A tryptophan, set in a loop among acidic and aliphatic neighbours, was the most distinctive residue of the site examined on this target, a chitin-binding type-2 domain-containing protein from Decapoda. The binder was an antibody Fv, numbered sequentially along each chain. All structures and outcomes described here were computed, not measured.

Target sequence: MKWSIVLVAVSLAVASGQTGKQCAADISAKCPPPGIGTEPVFFEVPEHCSQYCECSNGIAWLFVCARGTLWDTWIEECIADYLVDCGSRPNP

Starting Fv: VH: QVQLVQSGAEVKKPGASVKVSCKGSGYTFTDYFLHWVRQAPGQRLEWIGEIRPKKGKAKYNQKFKGRVTLTVDISASTAYMELSSLRSEDTAVYYCARLDIDDDGGFYIDIWGQGTLVTVSS VL: DVVMTQSPLSLPVTPGEPASISCRSSQSLSEKKASRRMNWYLQKPGQSPQLLIYGASNRESGVPDRFSGSGSGTDFTLKISRVEAEDVGVYYCMQFGSKPVTFGQGTKVEIK

Folding the sequences together gives this model.
Amino acid sequence: MKWSIVLVAVSLAVASGQTGKQCAADISAKCPPPGIGTEPVFFEVPEHCSQYCECSNGIAWLFVCARGTLWDTWIEECIADYLVDCGSRPNP
Amino acid sequence: QVQLVQSGAEVKKPGASVKVSCKGSGYTFTDYFLHWVRQAPGQRLEWIGEIRPKKGKAKYNQKFKGRVTLTVDISASTAYMELSSLRSEDTAVYYCARLDIDDDGGFYIDIWGQGTLVTVSS
Amino acid sequence: DVVMTQSPLSLPVTPGEPASISCRSSQSLSEKKASRRMNWYLQKPGQSPQLLIYGASNRESGVPDRFSGSGSGTDFTLKISRVEAEDVGVYYCMQFGSKPVTFGQGTKVEIK
């Protein structure tokens, strides 16, 4: 069955919740320097499929996907959990 | 009917740039990622990059980063690929293609444009 | 980059006989969903590629049932139970497991 899953998933996924916490230091080290590039840079959280990191001013900040959604590393968004391939990331 | 219609063939000299257009019709343009793929004579298909039209966000094969720019004009339902500093080895058919996702999270290209031949010769 | 390796690269077939094409990835295409991101395309002479099989084993609408796909992990197979004249062309496997997207070398199927 084929249909536009990207639109549906985005409609169901409301804004992710900021945690106010930093990601691991080795992830932050991958962030671009402050003032370089205007595109958001994201990284997965190896321990949690429901979490992701977003760089801001050289620091990676931790975010949690809304309930029922998980971080998709290809699309770089939280989408409906049944669509996401977590790979080796646990979904606790 | 869902279609991707590309601009016509181009002949360019080394060092020039080319901009290929890809107009989508029969579907909601902003709902799908568009991919660009090329095929040089006798070679395998090669991925250039993708663009998400809704946000104008592009990702590139590292091989082409710095020479390729993907853009969209949402109001015209049209995507563009611009390749600069052309070399003879850039001679290829360039395709735009639509990414679809099934209800089990599978990714596949379901619709291809007709292809645009770009010839780079002195 | 994930390297996709097809075998054979050339496949002359007698009409009515079966054909089998192997595709192997250099690393697993996502441990839990590897088959969902592997696809098969046919490029007939002078045409754009067309989707045959998605998710390793699902036939696209309009694709004859003589085509079947199977496999998981790193090993995938496309089978044609009885090759017909309209099946000539180059068959490609393709992975969306990781960026960059990569294709196999192609298998040229021709009638002999």

Each variant was compared with the parent sequence, the best design up to that point.

## Light-chain E60F

The predicted consequence of light-chain E60F was weakened binding. The edit replaced a CDR-L2 carboxylate with an aromatic ring, but neither this variant nor the starting design could be placed reliably on the target, so contacts offered no explanation.

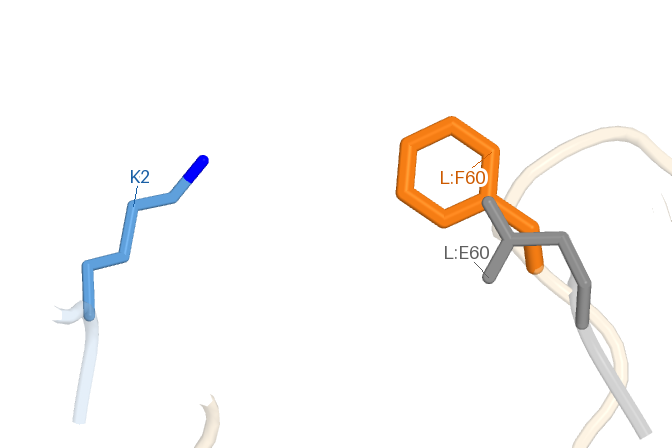
Light-chain E60F near target K2, with the old side chain gray, the new one orange and the target blue. Dashes in these pictures mark polar contacts in a single prediction; the text counts only contacts that most of the models share.

## Four edits including light-chain K33G

Heavy-chain D100N with light-chain K33G+S98K+K99P left the Fv a weaker predicted binder. Its placement remained uncertain, and the effects in CDR-H3, CDR-L1 and CDR-L3 could not be separated.

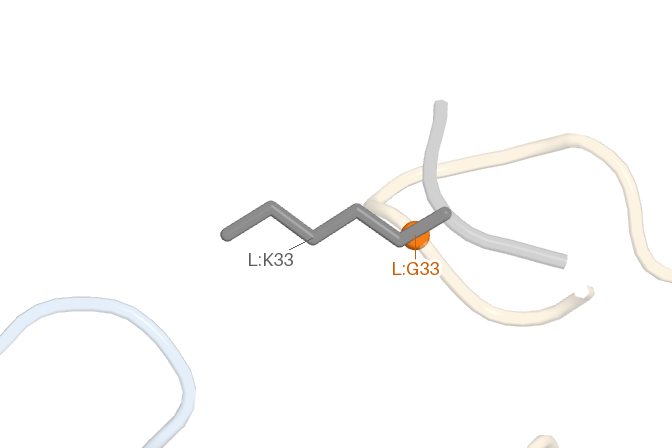
Light-chain K33G, with the old binder laid onto the new pose and no target residue close enough to draw.

## Heavy-chain G105A

Heavy-chain G105A made modelled binding weaker. The added methyl group may have restricted the CDR-H3 backbone, although there was no dependable complex against which to check this.

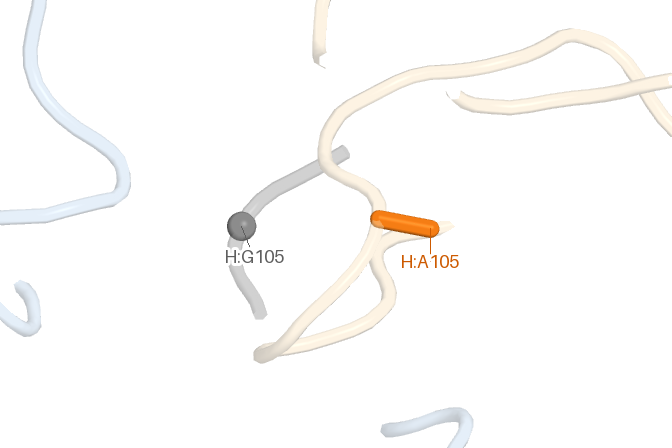
Heavy-chain G105A, with the old binder superimposed on the new pose and no target residue within drawing range.

## Four edits including heavy-chain D103M

Heavy-chain D103M with light-chain E31I+K32S+G97K helped predicted binding, and this variant became the parent sequence. A defined interface now emerged. In CDR-H3, M103 lay against target W3, I5 and V8 and formed a backbone-to-backbone hydrogen bond with W3. In CDR-L1, I31 met target V84 and D85, while S32 had no consistent partner. K97 of CDR-L3 also reached D85.

Exchanging two carboxylates for nonpolar groups plausibly suited these partly hydrophobic surfaces, and lysine complemented the aspartate, but this variant alone could not apportion the gain.

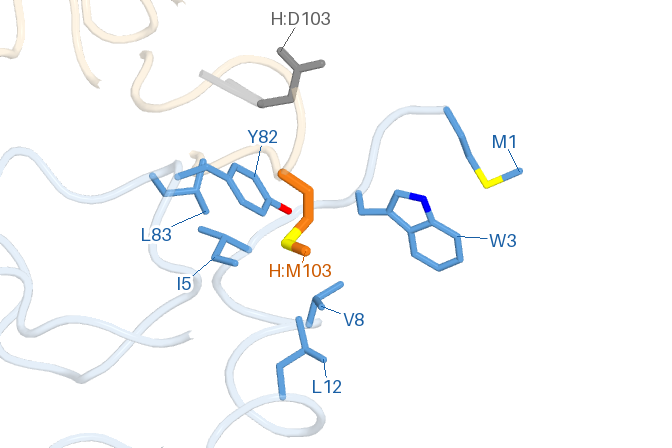
Heavy-chain D103M among target residues including W3, I5, V8 and Y82.

## Heavy-chain D100L with light-chain R36S

With heavy-chain D100L and light-chain R36S, binding was expected to stay about level, and the parent sequence was retained. In CDR-H3, D100 had hydrogen-bonded to target S4, whereas leucine rested against target K2. Heavy-chain I101 lost its backbone bond to target I5, and heavy-chain Y108 lost its hold on K2. New CDR-H1 contacts with S4 and I5 may have compensated. Light-chain position 36 had no stable partner in either form.

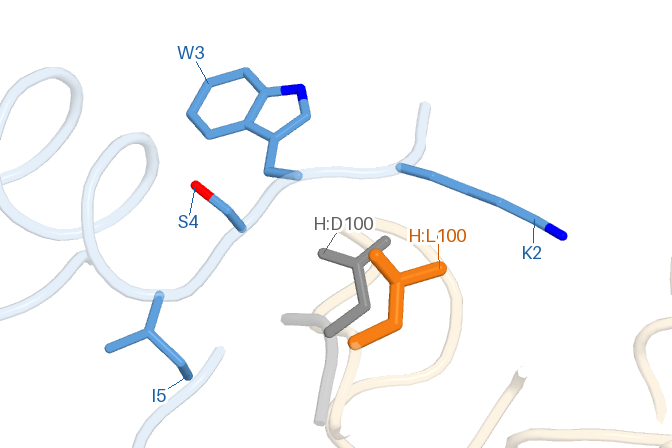
Heavy-chain D100L beside target K2, W3, S4 and I5.

## Light-chain S98K

The computed consequence of light-chain S98K was essentially preserved binding, and the edit was not kept. Both side chains only grazed target W74, suggesting that this CDR-L3 position contributed little.

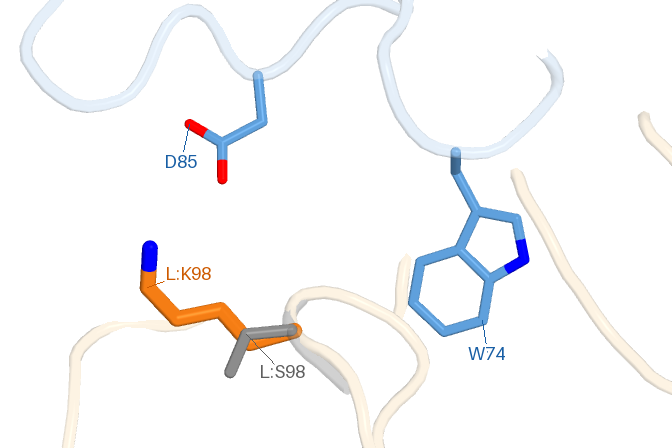
Light-chain S98K near target W74 and D85.

## Light-chain K97G

Light-chain K97G left the Fv a weaker binder in the prediction. Restoring glycine removed the side chain that had met target D85, and the complex became poorly defined again. This reversion isolated one of the four accepted edits and showed that K97 contributed, perhaps through charge complementarity or a less flexible CDR-L3.

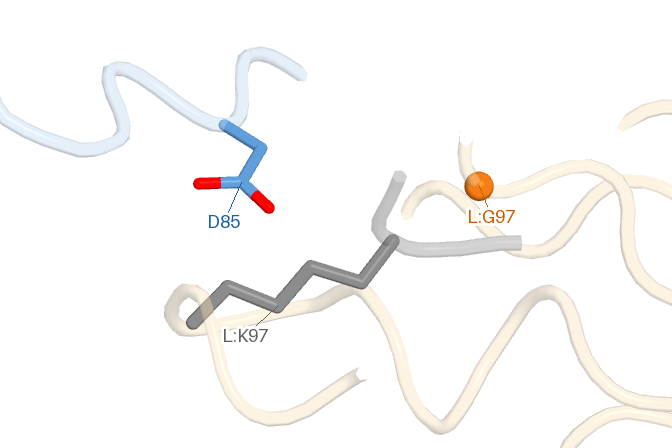
Light-chain K97G beside target D85.

## Heavy-chain M103L with light-chain F96L

Heavy-chain M103L with light-chain F96L was roughly neutral for predicted binding and was not carried forward. Heavy-chain L103 kept contact with target W3, traded I5 and V8 for M1, and moved its backbone hydrogen bond to M1. The backbone bond of heavy-chain I101 likewise moved from target I5 to W3, suggesting that the target's N-terminal segment could slide along CDR-H3. Light-chain L96 lay against target W74, as phenylalanine had.

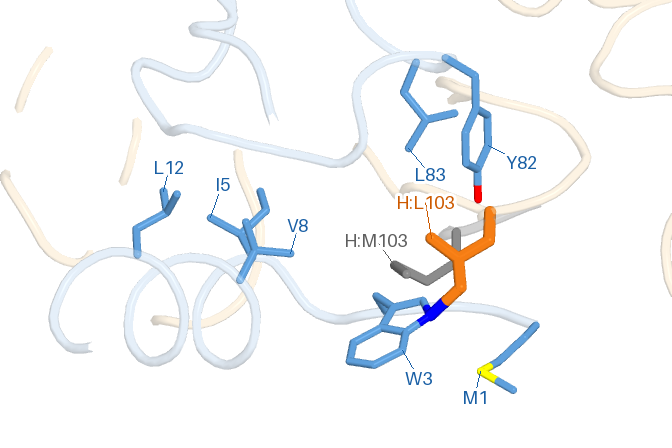
Heavy-chain M103L with target residues including M1, W3, I5 and V8.

## Light-chain R37M

Light-chain R37M made predicted binding far weaker. This CDR-L1 arginine had formed a salt bridge with target D72 and a hydrogen bond to the backbone of target L83. Methionine could supply neither, and the Fv no longer had a credible placement, so the guanidinium group probably served as an anchor.

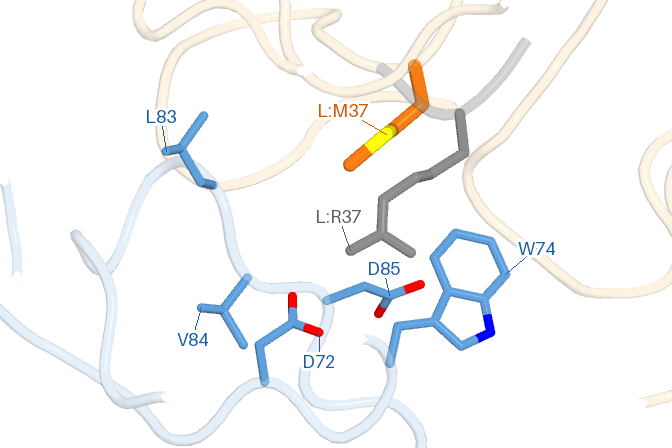
Light-chain R37M among target D72, W74, L83, V84 and D85.

## Heavy-chain D31F

With heavy-chain D31F, binding was expected to remain close to that of the parent sequence, which was kept. Both CDR-H1 side chains touched target V6 and L7, so the larger ring apparently added little. Elsewhere, light-chain K97 lost its packing against target D85.

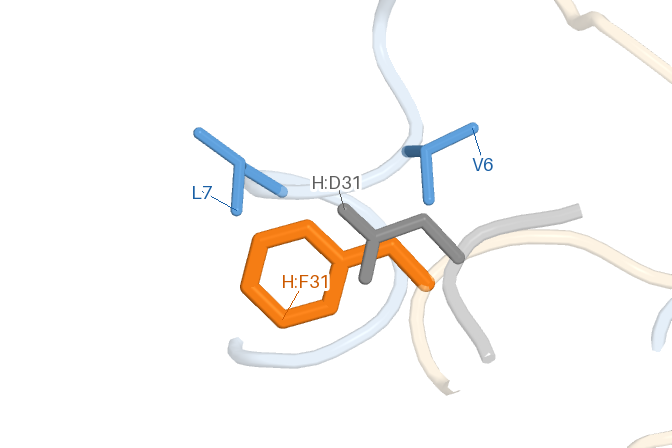
Heavy-chain D31F beside target V6 and L7.

## Heavy-chain K55Y

The predicted consequence of heavy-chain K55Y was greatly strengthened binding, and the edit entered the parent sequence. The CDR-H2 lysine had only brushed target E39, whereas tyrosine settled against target P40. Aromatic rings pair favorably with proline, and this packing probably outweighed a marginal attraction between charges.

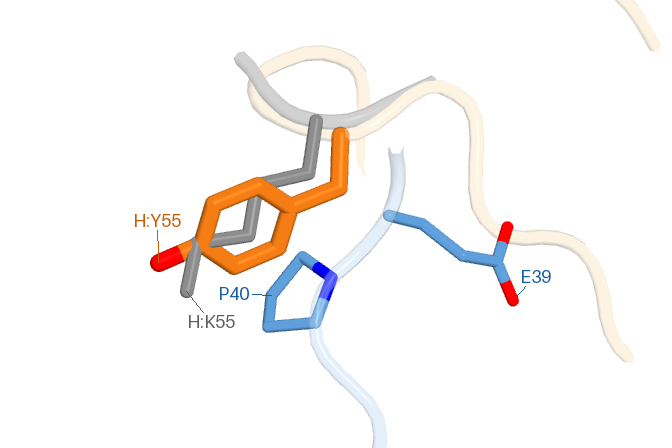
Heavy-chain K55Y beside target E39 and P40.

## Heavy-chain G56A+D102S

Heavy-chain G56A+D102S left the Fv a weaker modelled binder. Position 56 in CDR-H2 remained at the fringe of target E39. In CDR-H3, D102 had lain against target K2, but serine merely skimmed target L83, and heavy-chain I101 stopped packing against target I5. Losing an acid beside K2 was a plausible cause, although neither edit was tested alone.

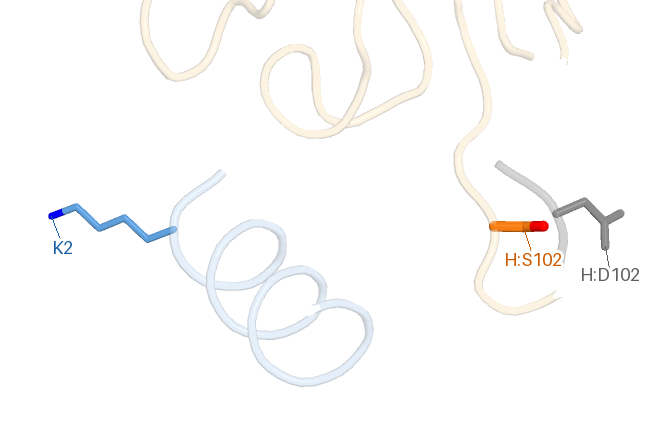
Heavy-chain D102S near target K2.

## Heavy-chain K57M

Heavy-chain K57M made computed binding weaker. The CDR-H2 lysine had contacted target E39, hydrogen-bonded to the P40 backbone and formed a salt bridge with E76. Methionine still lay along E39 and P40 but lost both polar interactions, implying that the charged tip mattered.

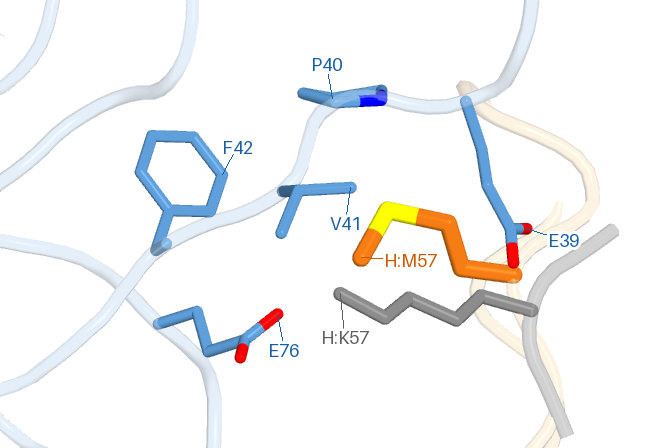
Heavy-chain K57M with target E39, P40, V41, F42 and E76.

## Light-chain E60F in a later background

The light-chain E60F edit again hurt predicted binding. This time the contacts suggested why: the glutamate had formed a salt bridge with target K2, while phenylalanine found no lasting partner. Light-chain framework residue Y54 also lost contact with K2.

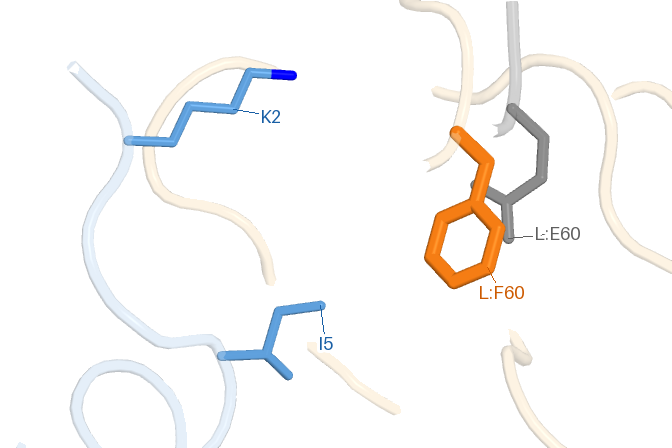
Light-chain E60F near target K2 and I5.

## Heavy-chain R52L

With heavy-chain R52L, binding was expected to decrease sharply relative to the parent sequence. The CDR-H2 arginine had rested against target E77, formed a salt bridge with it and hydrogen-bonded to the backbone of target I75. Leucine made no persistent contact, presumably lacking both the reach and the charge for this acidic patch.

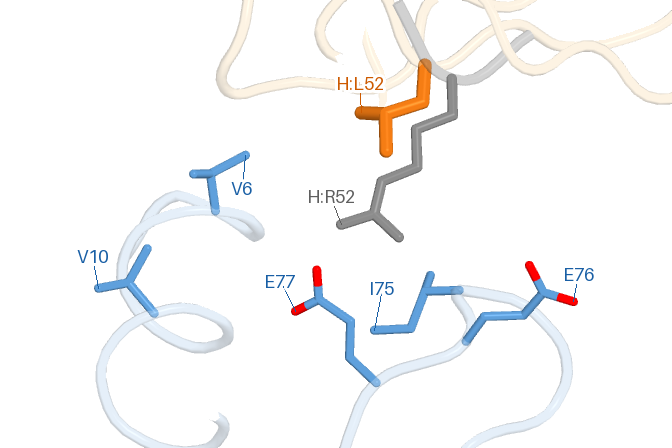
Heavy-chain R52L with target residues including I75, E76 and E77.

## Heavy-chain L99F+I101V

The modelled consequence of heavy-chain L99F+I101V was strengthened binding, and both CDR-H3 edits were kept. L99 had scarcely reached target I75, whereas F99 packed against it. V101 retained contact with target I5 and I75, though not the backbone bond to I5. Heavy-chain F107 gained packing with target D72, as did light-chain I31 with target V84, while heavy-chain E50 lost its packing against target W74. A larger side chain paired with a smaller one may have fitted better around I75, but their contributions were not separated.

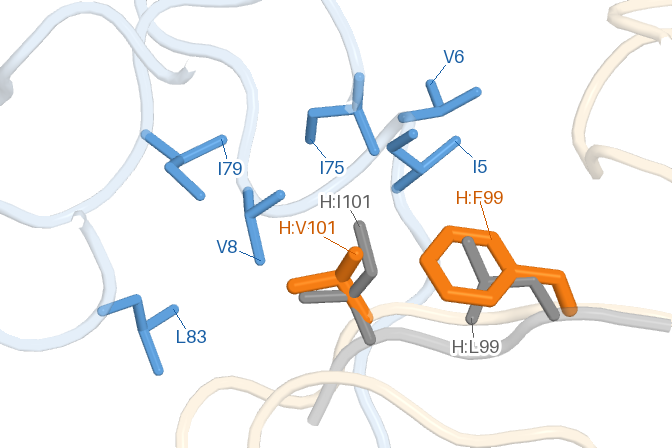
Heavy-chain L99F+I101V among target I5, V6, V8, I75, I79 and L83.

## The resulting design and the target's preferences

The best design carried heavy-chain K55Y+L99F+I101V+D103M and light-chain E31I+K32S+G97K. It was predicted to bind far better than the starting Fv, although confidence in its interface was only moderate.

Final Fv: VH: QVQLVQSGAEVKKPGASVKVSCKGSGYTFTDYFLHWVRQAPGQRLEWIGEIRPKYGKAKYNQKFKGRVTLTVDISASTAYMELSSLRSEDTAVYYCARFDVDMDGGFYIDIWGQGTLVTVSS VL: DVVMTQSPLSLPVTPGEPASISCRSSQSLSISKASRRMNWYLQKPGQSPQLLIYGASNRESGVPDRFSGSGSGTDFTLKISRVEAEDVGVYYCMQFKSKPVTFGQGTKVEIK

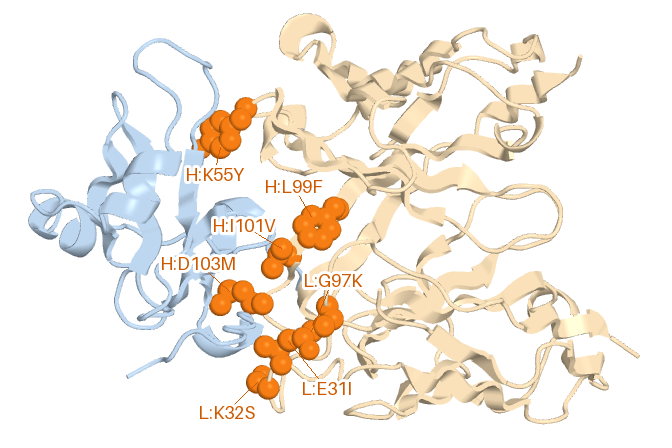
The final complex, with the target pale blue, the binder pale orange and side chains differing from the start as orange spheres.

The predictions favored long basic side chains facing the target's acids: light-chain R37 at D72, heavy-chain R52 at E77, heavy-chain K57 at E76 and light-chain K97 at D85. The first three also hydrogen-bonded to the target backbone. Target K2 called for the opposite charge, supplied by light-chain E60 and possibly heavy-chain D102.

Nonpolar surfaces favored aromatic or aliphatic partners, most clearly heavy-chain Y55 against target P40. Heavy-chain F99 and V101 around target I75, heavy-chain M103 against target W3 and V8, and light-chain I31 at target V84 were supported only as parts of combined edits. Target W74 was surrounded by heavy-chain F107 and light-chain F96, K99 and V101, and hydrogen-bonded to heavy-chain E50.

The predictions argued against replacing salt-bridging residues with hydrophobic ones, especially the two arginines, and against glycine at light-chain position 97. Extra bulk that reached no new partner, as at heavy-chain position 31 and light-chain position 98, brought no expected gain.